# Designing an antibody against a DUF3052 domain protein

The target is a DUF3052 domain-containing protein from unclassified Rhodobacterales, possibly just one domain of it. The binder, an antibody Fv, meets a largely helical site that mixes charged and hydrophobic side chains.

Target sequence: MRAAWVGLPTTLGVLTLARRFARSELVTRGRDLSPGPFDMIHIFTMSQGVLEAELPEARKRLAPGGAVWVSWPALGANLPSDLTEREVRILAGECALDPAAPCQLTERWLALRLALPQSPI

Starting Fv: VH: QVQLVQSGAEVKKPGSSVKVSCKASGGTSKIYMISWVRQAPGQGLEWMGGILMGYDIPNYAQKFQGRVTITADESTSTAYMELSSLRSEDTAVYYCARRPFGKNLSAHMSIWGQGTMVTVSS VL: DIQMTQSPSTLSASVGDRVTITCRASQSIDNYLAWYQQKPGKAPKLLIYKASTLQSGVPSRFSGSGSGTEFTLTISSLQPDDFATYYCQQSWYYPLTFGGGTKVEIK

Co-folded model of the target and the binder:
Amino acid sequence: MRAAWVGLPTTLGVLTLARRFARSELVTRGRDLSPGPFDMIHIFTMSQGVLEAELPEARKRLAPGGAVWVSWPALGANLPSDLTEREVRILAGECALDPAAPCQLTERWLALRLALPQSPI
Amino acid sequence: QVQLVQSGAEVKKPGSSVKVSCKASGGTSKIYMISWVRQAPGQGLEWMGGILMGYDIPNYAQKFQGRVTITADESTSTAYMELSSLRSEDTAVYYCARRPFGKNLSAHMSIWGQGTMVTVSS
Amino acid sequence: DIQMTQSPSTLSASVGDRVTITCRASQSIDNYLAWYQQKPGKAPKLLIYKASTLQSGVPSRFSGSGSGTEFTLTISSLQPDDFATYYCQQSWYYPLTFGGGTKVEIK
Repeated sequence: MRAAWVGLPTTLGVLTLARRFARSELVTRGRDLSPGPFDMIHIFTMSQGVLEAELPEARKRLAPGGAVWVSWPALGANLPSDLTEREVRILAGECALDPAAPCQLTERWLALRLALPQSPI
Repeated sequence: QVQLVQSGAEVKKPGSSVKVSCKASGGTSKIYMISWVRQAPGQGLEWMGGILMGYDIPNYAQKFQGRVTITADESTSTAYMELSSLRSEDTAVYYCARRPFGKNLSAHMSIWGQGTMVTVSS
Repeated sequence: DIQMTQSPSTLSASVGDRVTITCRASQSIDNYLAWYQQKPGKAPKLLIYKASTLQSGVPSRFSGSGSGTEFTLTISSLQPDDFATYYCQQSWYYPLTFGGGTKVEIK
């Protein structure tokens, strides 16, 4: 499994170790990623503008069957953010990614898995 | 001022394909959404899919997945919609429409092409 | 998918009438609702987005209201130019979906 972490908070570095990854890249900006392909790219952001810049780039770097994960602050996390689940879902649709149900990643971060579309047949 | 100009009307036989073009002019952004919407005679509007211009990432309504291919040529600011395996039920006016990518994240369509009539008859 | 139901499908009115068109969503779409006007042989024209925000250049006799699942388009005093078909569209999630339309005819 090839993974990338974009904008991972320093307090969450354990996530790169708790997962079974053959290889991973850790960058502040998605443009610094290798061309890929990646099985998973996890974007952390508080900003809609950052997600707008990052999500299409991540989409282009996915391997077949891969997914982008997006994490944004939970309500009550006391972090500045203009993102909610709705903004993530609409941007996913604009980047041709299929969202799953959201989950609580940590007390302060929500996550949404955005998969490449499946063929209808 | 952004304008969308579509290719001319087409008459097609069942089982064939049609490719409609949508050329954008005016605007300064290289990143924007083009949507394709069709309207059968006397019927309502139906979203078929679209493309994120600049990244050339197409998205499709599930009903049309497998029959529709949406592409772009960024050098000419033109999007294309190709619908294959045409049937008489595909007789419709096909519109392209544009909106900014991201921004206020309201996926309404403020700028529309003039429409392209596609008639499928034997 | 989010289904949009418009009512009525056809409405007869006279110049000067107050006209109200209703749109219902199959699930909450907050205020992510647009209204379009379409005349025969022409492309749709955006009137209102975000349920109540009037598009630039649209006459102030048009107004929109509602949130959640119930929305209305109101024409406060119908003019001859307003005889057309009106469509709502949800812009909450993909796929984007439209109501079936409301044709406003001269009485």

Numbering runs sequentially along each chain. Antibody residues are marked VH or VL, and unmarked ones belong to the target. The site spans Gln48 to Lys60 and Arg86 to Ala96, plus Pro120. All structures and binding outcomes here are computed, not measured. Each mutant is built from, and compared with, the best design so far.

## VH: threonine in place of Leu52, valine in place of Leu105

Q: How do these shorter side chains fare?

A: Predicted binding is sharply reduced. VH Leu52 (CDR-H2) normally rests against Pro56, and VH Leu105 (CDR-H3) against Gln48, Glu87, Ile90 and Leu91. Lost hydrophobic reach may matter, but the mutant cannot be placed reliably.

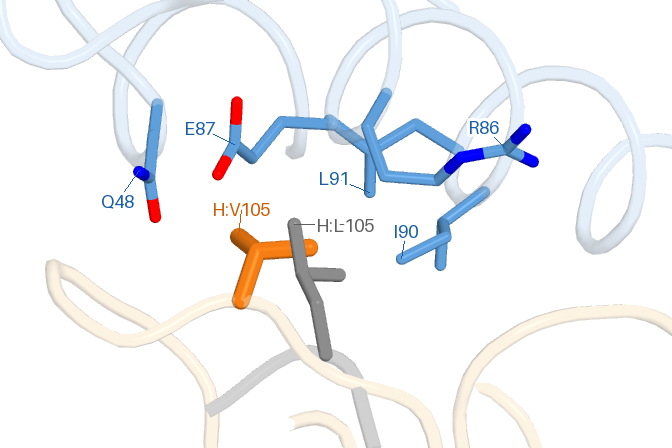
Valine in place of VH Leu105 near Gln48, Ile90 and Leu91, with the old side chain gray, the new orange and target residues blue. In every panel, a dashed line is a polar contact in that particular model; only those that persist from model to model count as bonds in the text.

## VL: phenylalanine in place of Tyr32, aspartate in place of Trp92

Q: What does the calculation make of this pair?

A: It is favored and carried forward. VL Trp92 (CDR-L3) lies against Arg86, whereas aspartate forms salt bridges with Arg86 and Arg89, plausibly a better match for this basic patch. VL Phe32 (CDR-L1) adds Ile90 to the tyrosine's contact with Arg86. Either could contribute.

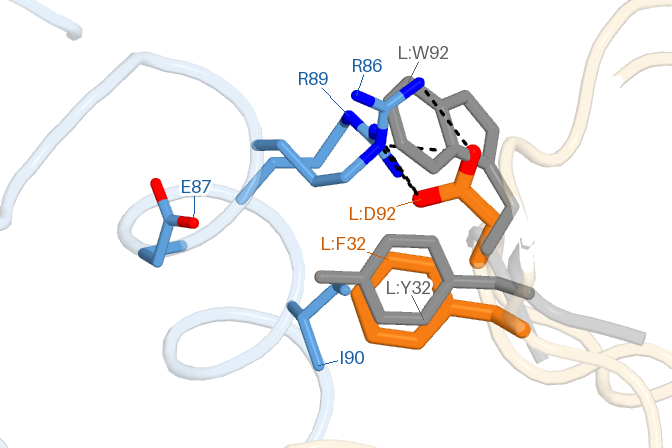
Aspartate in place of VL Trp92 and phenylalanine in place of VL Tyr32, near Arg86, Arg89 and Ile90.

## VH: phenylalanine in place of Tyr55, proline in place of Ile57, phenylalanine in place of Leu105

Q: Where does this mutant rank?

A: It ranks far worse. VH Tyr55 and VH Ile57 (CDR-H2) cover the helix from Pro56 to Lys60. Proline could distort their loop, or a ring at VH 105 could crowd Ile90 and Leu91, but no dependable model emerges to check.

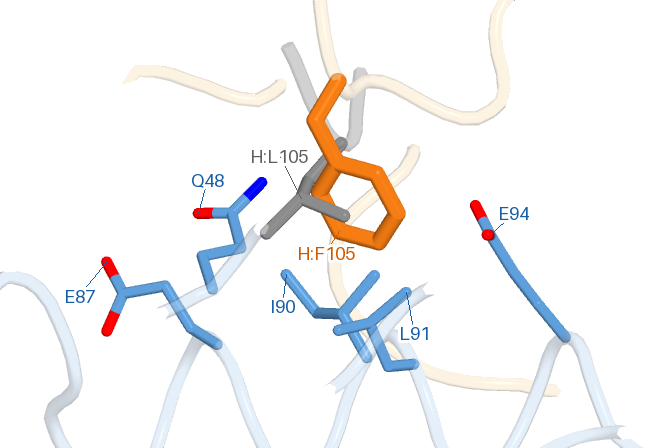
Phenylalanine in place of VH Leu105, laid onto the earlier pose near Ile90 and Leu91.

## VH: isoleucine in place of Leu52, glycine in place of Asn104; VL: tyrosine in place of Phe32

Q: What happens with VL 32 back to tyrosine?

A: Predicted binding is improved, and all three substitutions stay. The restored hydroxyl hydrogen-bonds to Glu87, and VH 52 trades Pro56 for Cys95. VH Asn104 (CDR-H3) has no lasting contact, but glycine's backbone bonds to Glu52, perhaps through added flexibility. VH Arg99 also pairs with Glu52. The credit cannot be divided.

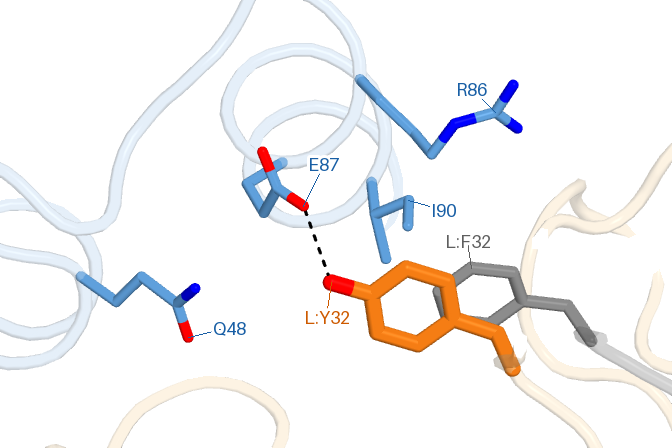
Tyrosine in place of VL Phe32, near Arg86, Glu87 and Ile90.

## VH: tyrosine in place of Arg99, leucine in place of Gly104

Q: How does CDR-H3 take these substitutions?

A: They are predicted to be strongly deleterious. Tyrosine cannot reproduce the salt bridges of VH Arg99 with Glu52 and Glu94, and leucine may disturb the backbone facing Glu52. Both explanations are tentative, since the mutant's placement is uncertain.

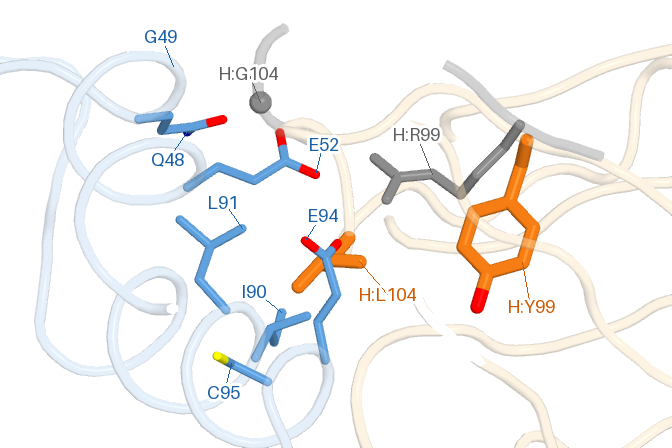
Tyrosine in place of VH Arg99 and leucine in place of VH Gly104, laid onto the earlier pose near Glu52 and Glu94.

## VL: serine in place of Asp30, threonine in place of Ser91, alanine in place of Tyr94

Q: What is expected of this trio?

A: It is expected to hurt considerably. Serine removes a negative charge near Glu87 while still touching Arg86. In CDR-L3, however, VL 94 loses Gly93 and Glu94, and VL 91 loses its faint contact with Ile90. The antibody shifts, perhaps for want of that support.

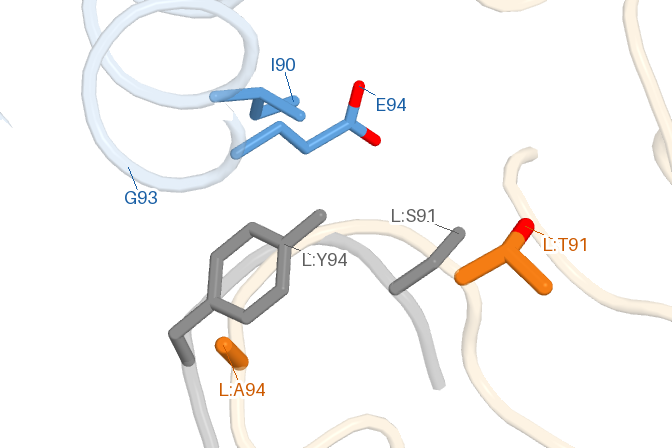
Alanine in place of VL Tyr94 and threonine in place of VL Ser91, near Ile90, Gly93 and Glu94.

## VL: serine in place of Asp30, lysine in place of Leu96

Q: How does the serine do with a different partner?

A: This mutant ranks better and becomes the best design so far. VL Ser30 (CDR-L1) keeps the Arg86 contact, probably relieving repulsion from Glu87. Neither leucine nor lysine at VL 96 (CDR-L3) touches the target consistently, so contacts leave its role unexplained. Nearby, VL Tyr94 gains a hydrogen bond to the Ile90 backbone.

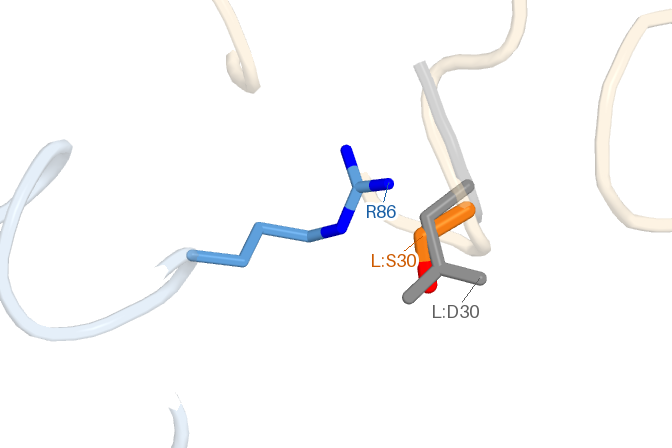
Serine in place of VL Asp30, beside Arg86.

## VH: phenylalanine in place of Pro58; VL: glutamine in place of Tyr94

Q: Does this pair alter the prediction?

A: Predicted binding is essentially unchanged, so neither is adopted. VH 58 (CDR-H2) only grazes Ala96 either way. VL Tyr94 hydrogen-bonds to the backbone of Ile90 and Glu94, while glutamine bonds to that of Gly93, which may compensate.

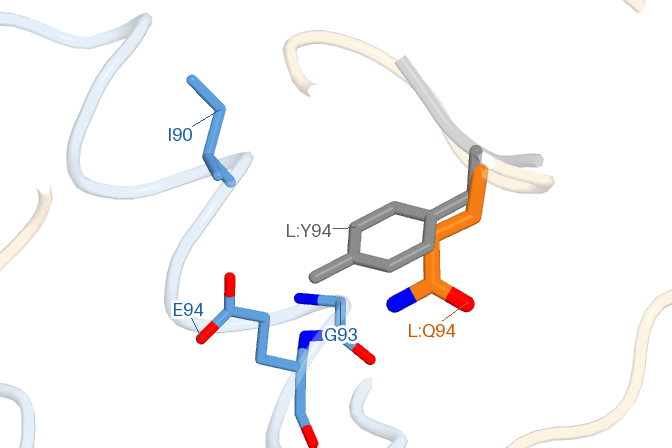
Glutamine in place of VL Tyr94, near Ile90, Gly93 and Glu94.

## VH: arginine in place of Met33, leucine in place of Phe101

Q: How are these substitutions judged?

A: The calculation strongly disfavors them. Arginine at VH 33 (CDR-H1) keeps methionine's contact with Glu94 and adds a bond to its backbone. But VH Phe101 (CDR-H3) spans Glu52, Ala53 and Pro56, while leucine reaches only Glu52, a plausible cost.

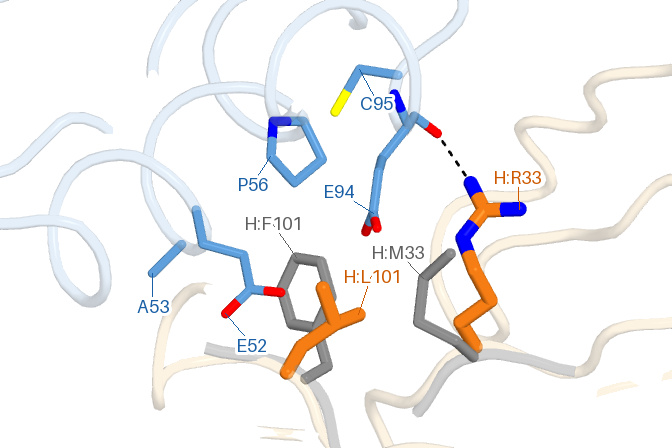
Arginine in place of VH Met33 and leucine in place of VH Phe101, near Glu52, Pro56 and Glu94.

## VH: arginine in place of Met33, leucine in place of Phe101; VL: alanine in place of Tyr94

Q: What if alanine joins that pair?

A: Predicted binding is reduced relative to the best design so far, though less steeply. Ala53 and Pro56 are again uncovered, and VL 94 loses its contacts. VH Arg33 now forms a salt bridge with Glu94, possibly softening the loss.

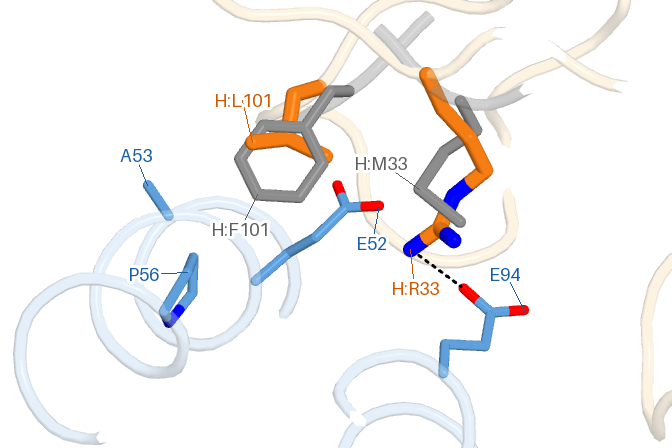
Arginine in place of VH Met33 and leucine in place of VH Phe101, with Glu52, Ala53, Pro56 and Glu94.

## VH: tryptophan in place of Ile52, threonine in place of Asn59, lysine in place of Arg99

Q: How does this set around Glu94 compare?

A: It ranks much worse. Tryptophan gains Glu52 and a bond to the Glu94 backbone but leaves Cys95. Threonine touches Glu94 and Ala96 without the backbone bond of VH Asn59 (CDR-H2). Lysine pairs with Glu94 but not Glu52, suggesting that arginine's broader charged group matters.

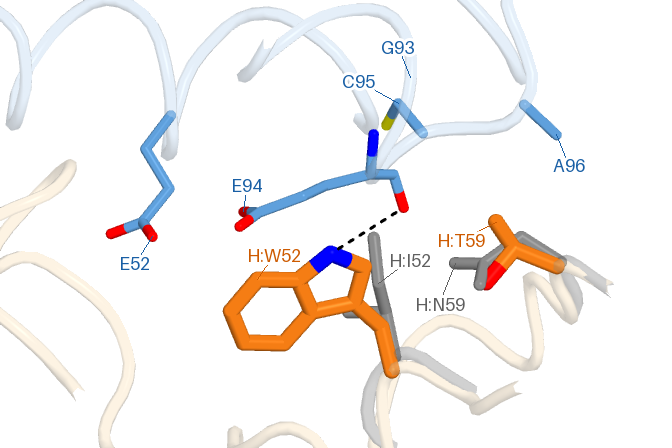
Tryptophan in place of VH Ile52 and threonine in place of VH Asn59, near Glu52, Glu94, Cys95 and Ala96.

## VH: leucine in place of Phe101, leucine in place of Lys103

Q: What follows from two more leucines in CDR-H3?

A: A large drop in binding is predicted. VH 103 keeps its backbone bond to Glu52, though it loses a positive charge near that acid. VH 101 again gives up Ala53 and Pro56.

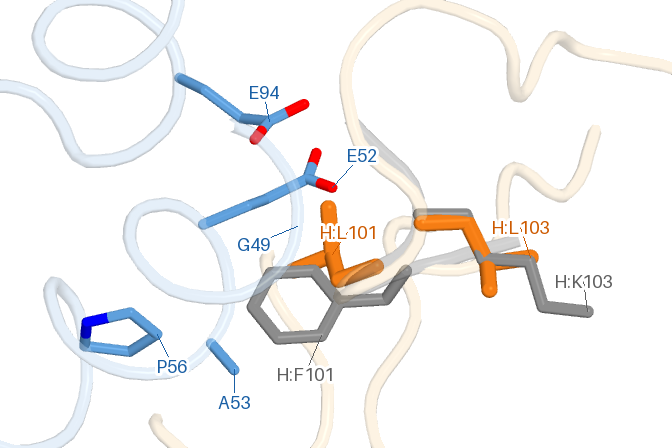
Leucines in place of VH Phe101 and VH Lys103, near Glu52, Ala53 and Pro56.

## VH: leucine in place of Phe101; VL: alanine in place of Tyr94

Q: How does this pair do without the arginine at VH 33?

A: It is heavily disfavored by the calculation. Both rings' contacts shrink or vanish, and VL Asp92 lets go of Arg89. The milder loss with VH Arg33 suggests that arginine helps in this weakened background.

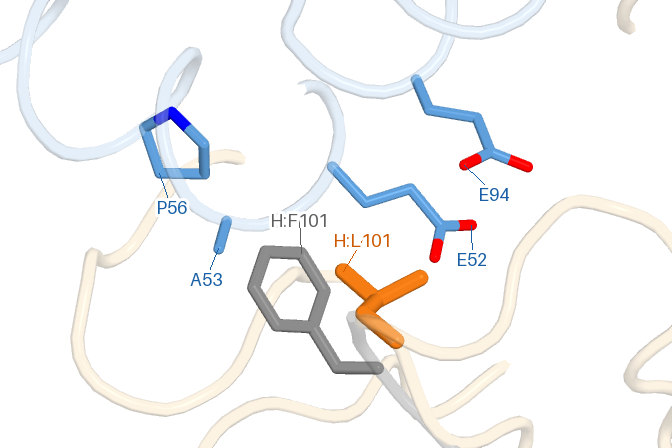
Leucine in place of VH Phe101, near Glu52, Ala53 and Pro56.

## VH: tyrosine in place of Leu105; VL: tyrosine in place of Ser28, valine in place of Tyr94

Q: What is predicted for this combination?

A: It is expected to hurt badly, and yields no trustworthy complex. VL Ser28 (CDR-L1) only brushes Arg86. Likelier causes are crowding at VH 105 or valine's inability to reproduce the hydrogen bonds of VL Tyr94.

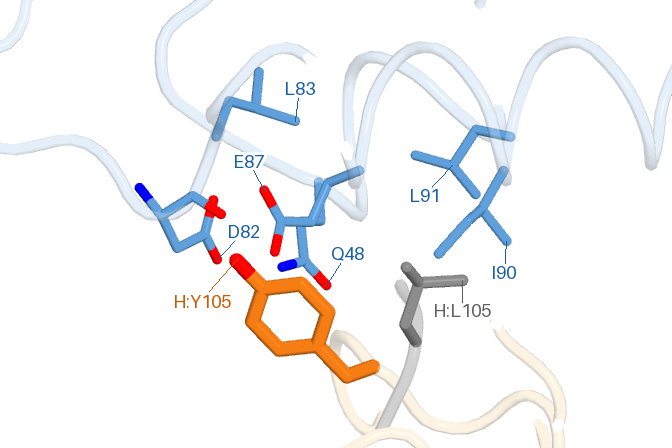
Tyrosine in place of VH Leu105, laid onto the earlier pose near Gln48, Ile90 and Leu91.

## VH: phenylalanine in place of Leu105; VL: glutamate in place of Tyr32, phenylalanine in place of Tyr94

Q: Where does this mutant land?

A: It ranks far worse. Glutamate may repel Glu87, VL 94 loses its hydroxyl, and VH 105 again carries a bulky ring. With no credible placement, the cause stays open.

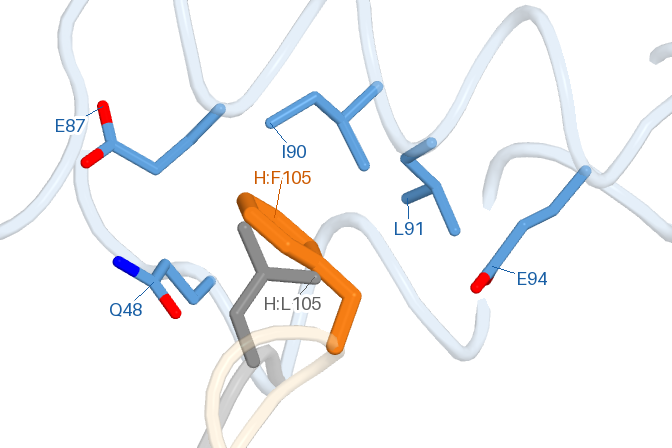
Phenylalanine in place of VH Leu105, near Gln48, Glu87, Ile90 and Leu91.

## VH: isoleucine in place of Pro58, asparagine in place of Ser106

Q: What effect do these substitutions have?

A: They are predicted to be roughly neutral and are not kept. Before and after, VH 58 merely skims Ala96 and VH 106 (CDR-H3) skims Gln48, so probably little depends on them.

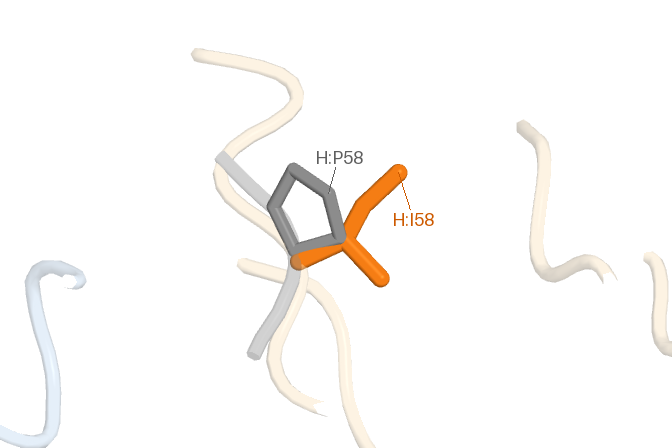
Isoleucine in place of VH Pro58, with no target residue close enough to draw.

## VH: valine in place of Ile52; VL: leucine in place of Ile29, lysine in place of Tyr32

Q: How does this trio compare?

A: Predicted binding is greatly reduced. Lysine forms a salt bridge with Glu87 but gives up the ring's packing on Arg86 and Ile90. Valine loses Cys95 and hardly reaches Glu94, while VL 29 (CDR-L1) loses a marginal Arg86 contact. Lost packing seems to outweigh the charge pairing.

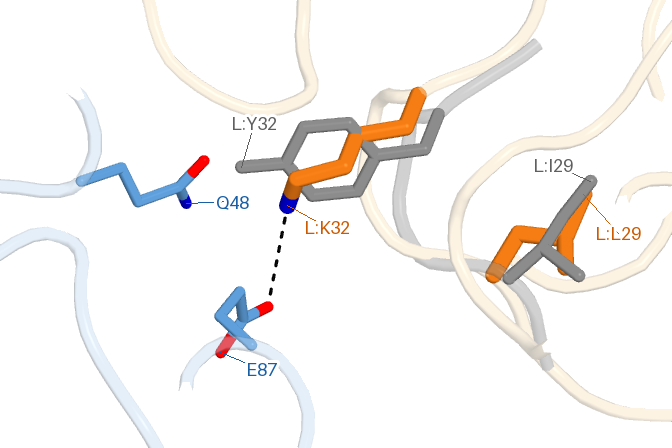
Lysine in place of VL Tyr32 and leucine in place of VL Ile29, with the old binder laid onto the new pose near Gln48 and Glu87.

## The resulting design

The best design overall carries VH Ile52 and Gly104 with VL Ser30, Asp92 and Lys96. It ranks far better than the start, with a confidently modeled interface.

Final Fv: VH: QVQLVQSGAEVKKPGSSVKVSCKASGGTSKIYMISWVRQAPGQGLEWMGGIIMGYDIPNYAQKFQGRVTITADESTSTAYMELSSLRSEDTAVYYCARRPFGKGLSAHMSIWGQGTMVTVSS VL: DIQMTQSPSTLSASVGDRVTITCRASQSISNYLAWYQQKPGKAPKLLIYKASTLQSGVPSRFSGSGSGTEFTLTISSLQPDDFATYYCQQSDYYPKTFGGGTKVEIK

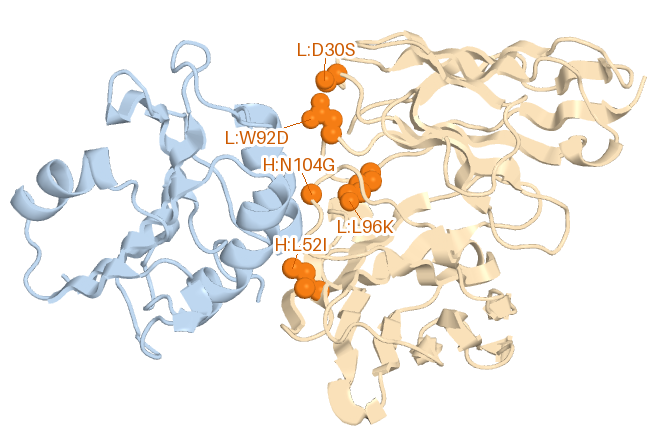
The whole final complex, with the target pale blue, the binder pale orange and side chains that differ from the start as orange spheres.

## What this target wants

Because substitutions come in groups, individual preferences are inferences. The predictions favor complementary charges: VH Arg99 between Glu52 and Glu94, VL Asp92 against Arg86 and Arg89, and neutral VL Ser30 near Glu87. Hydrogen bonds come from the VH 102–104 backbone to Glu52, and from tyrosine or glutamine at VL 94 to the target backbone.

They also favor well-fitted packing: VH Phe101 over Ala53 and Pro56, VH Tyr55 and Ile57 along the same helix, VH Ile52 at Cys95, VH Leu105 against Ile90 and Leu91, and an aromatic ring at VL 32. VH 58 and 106 appear tolerant.

The predictions argue against shrinking VH Phe101, replacing VH Arg99, making VH 52 or 105 smaller or aromatic, and trading the VL 32 ring for a charge.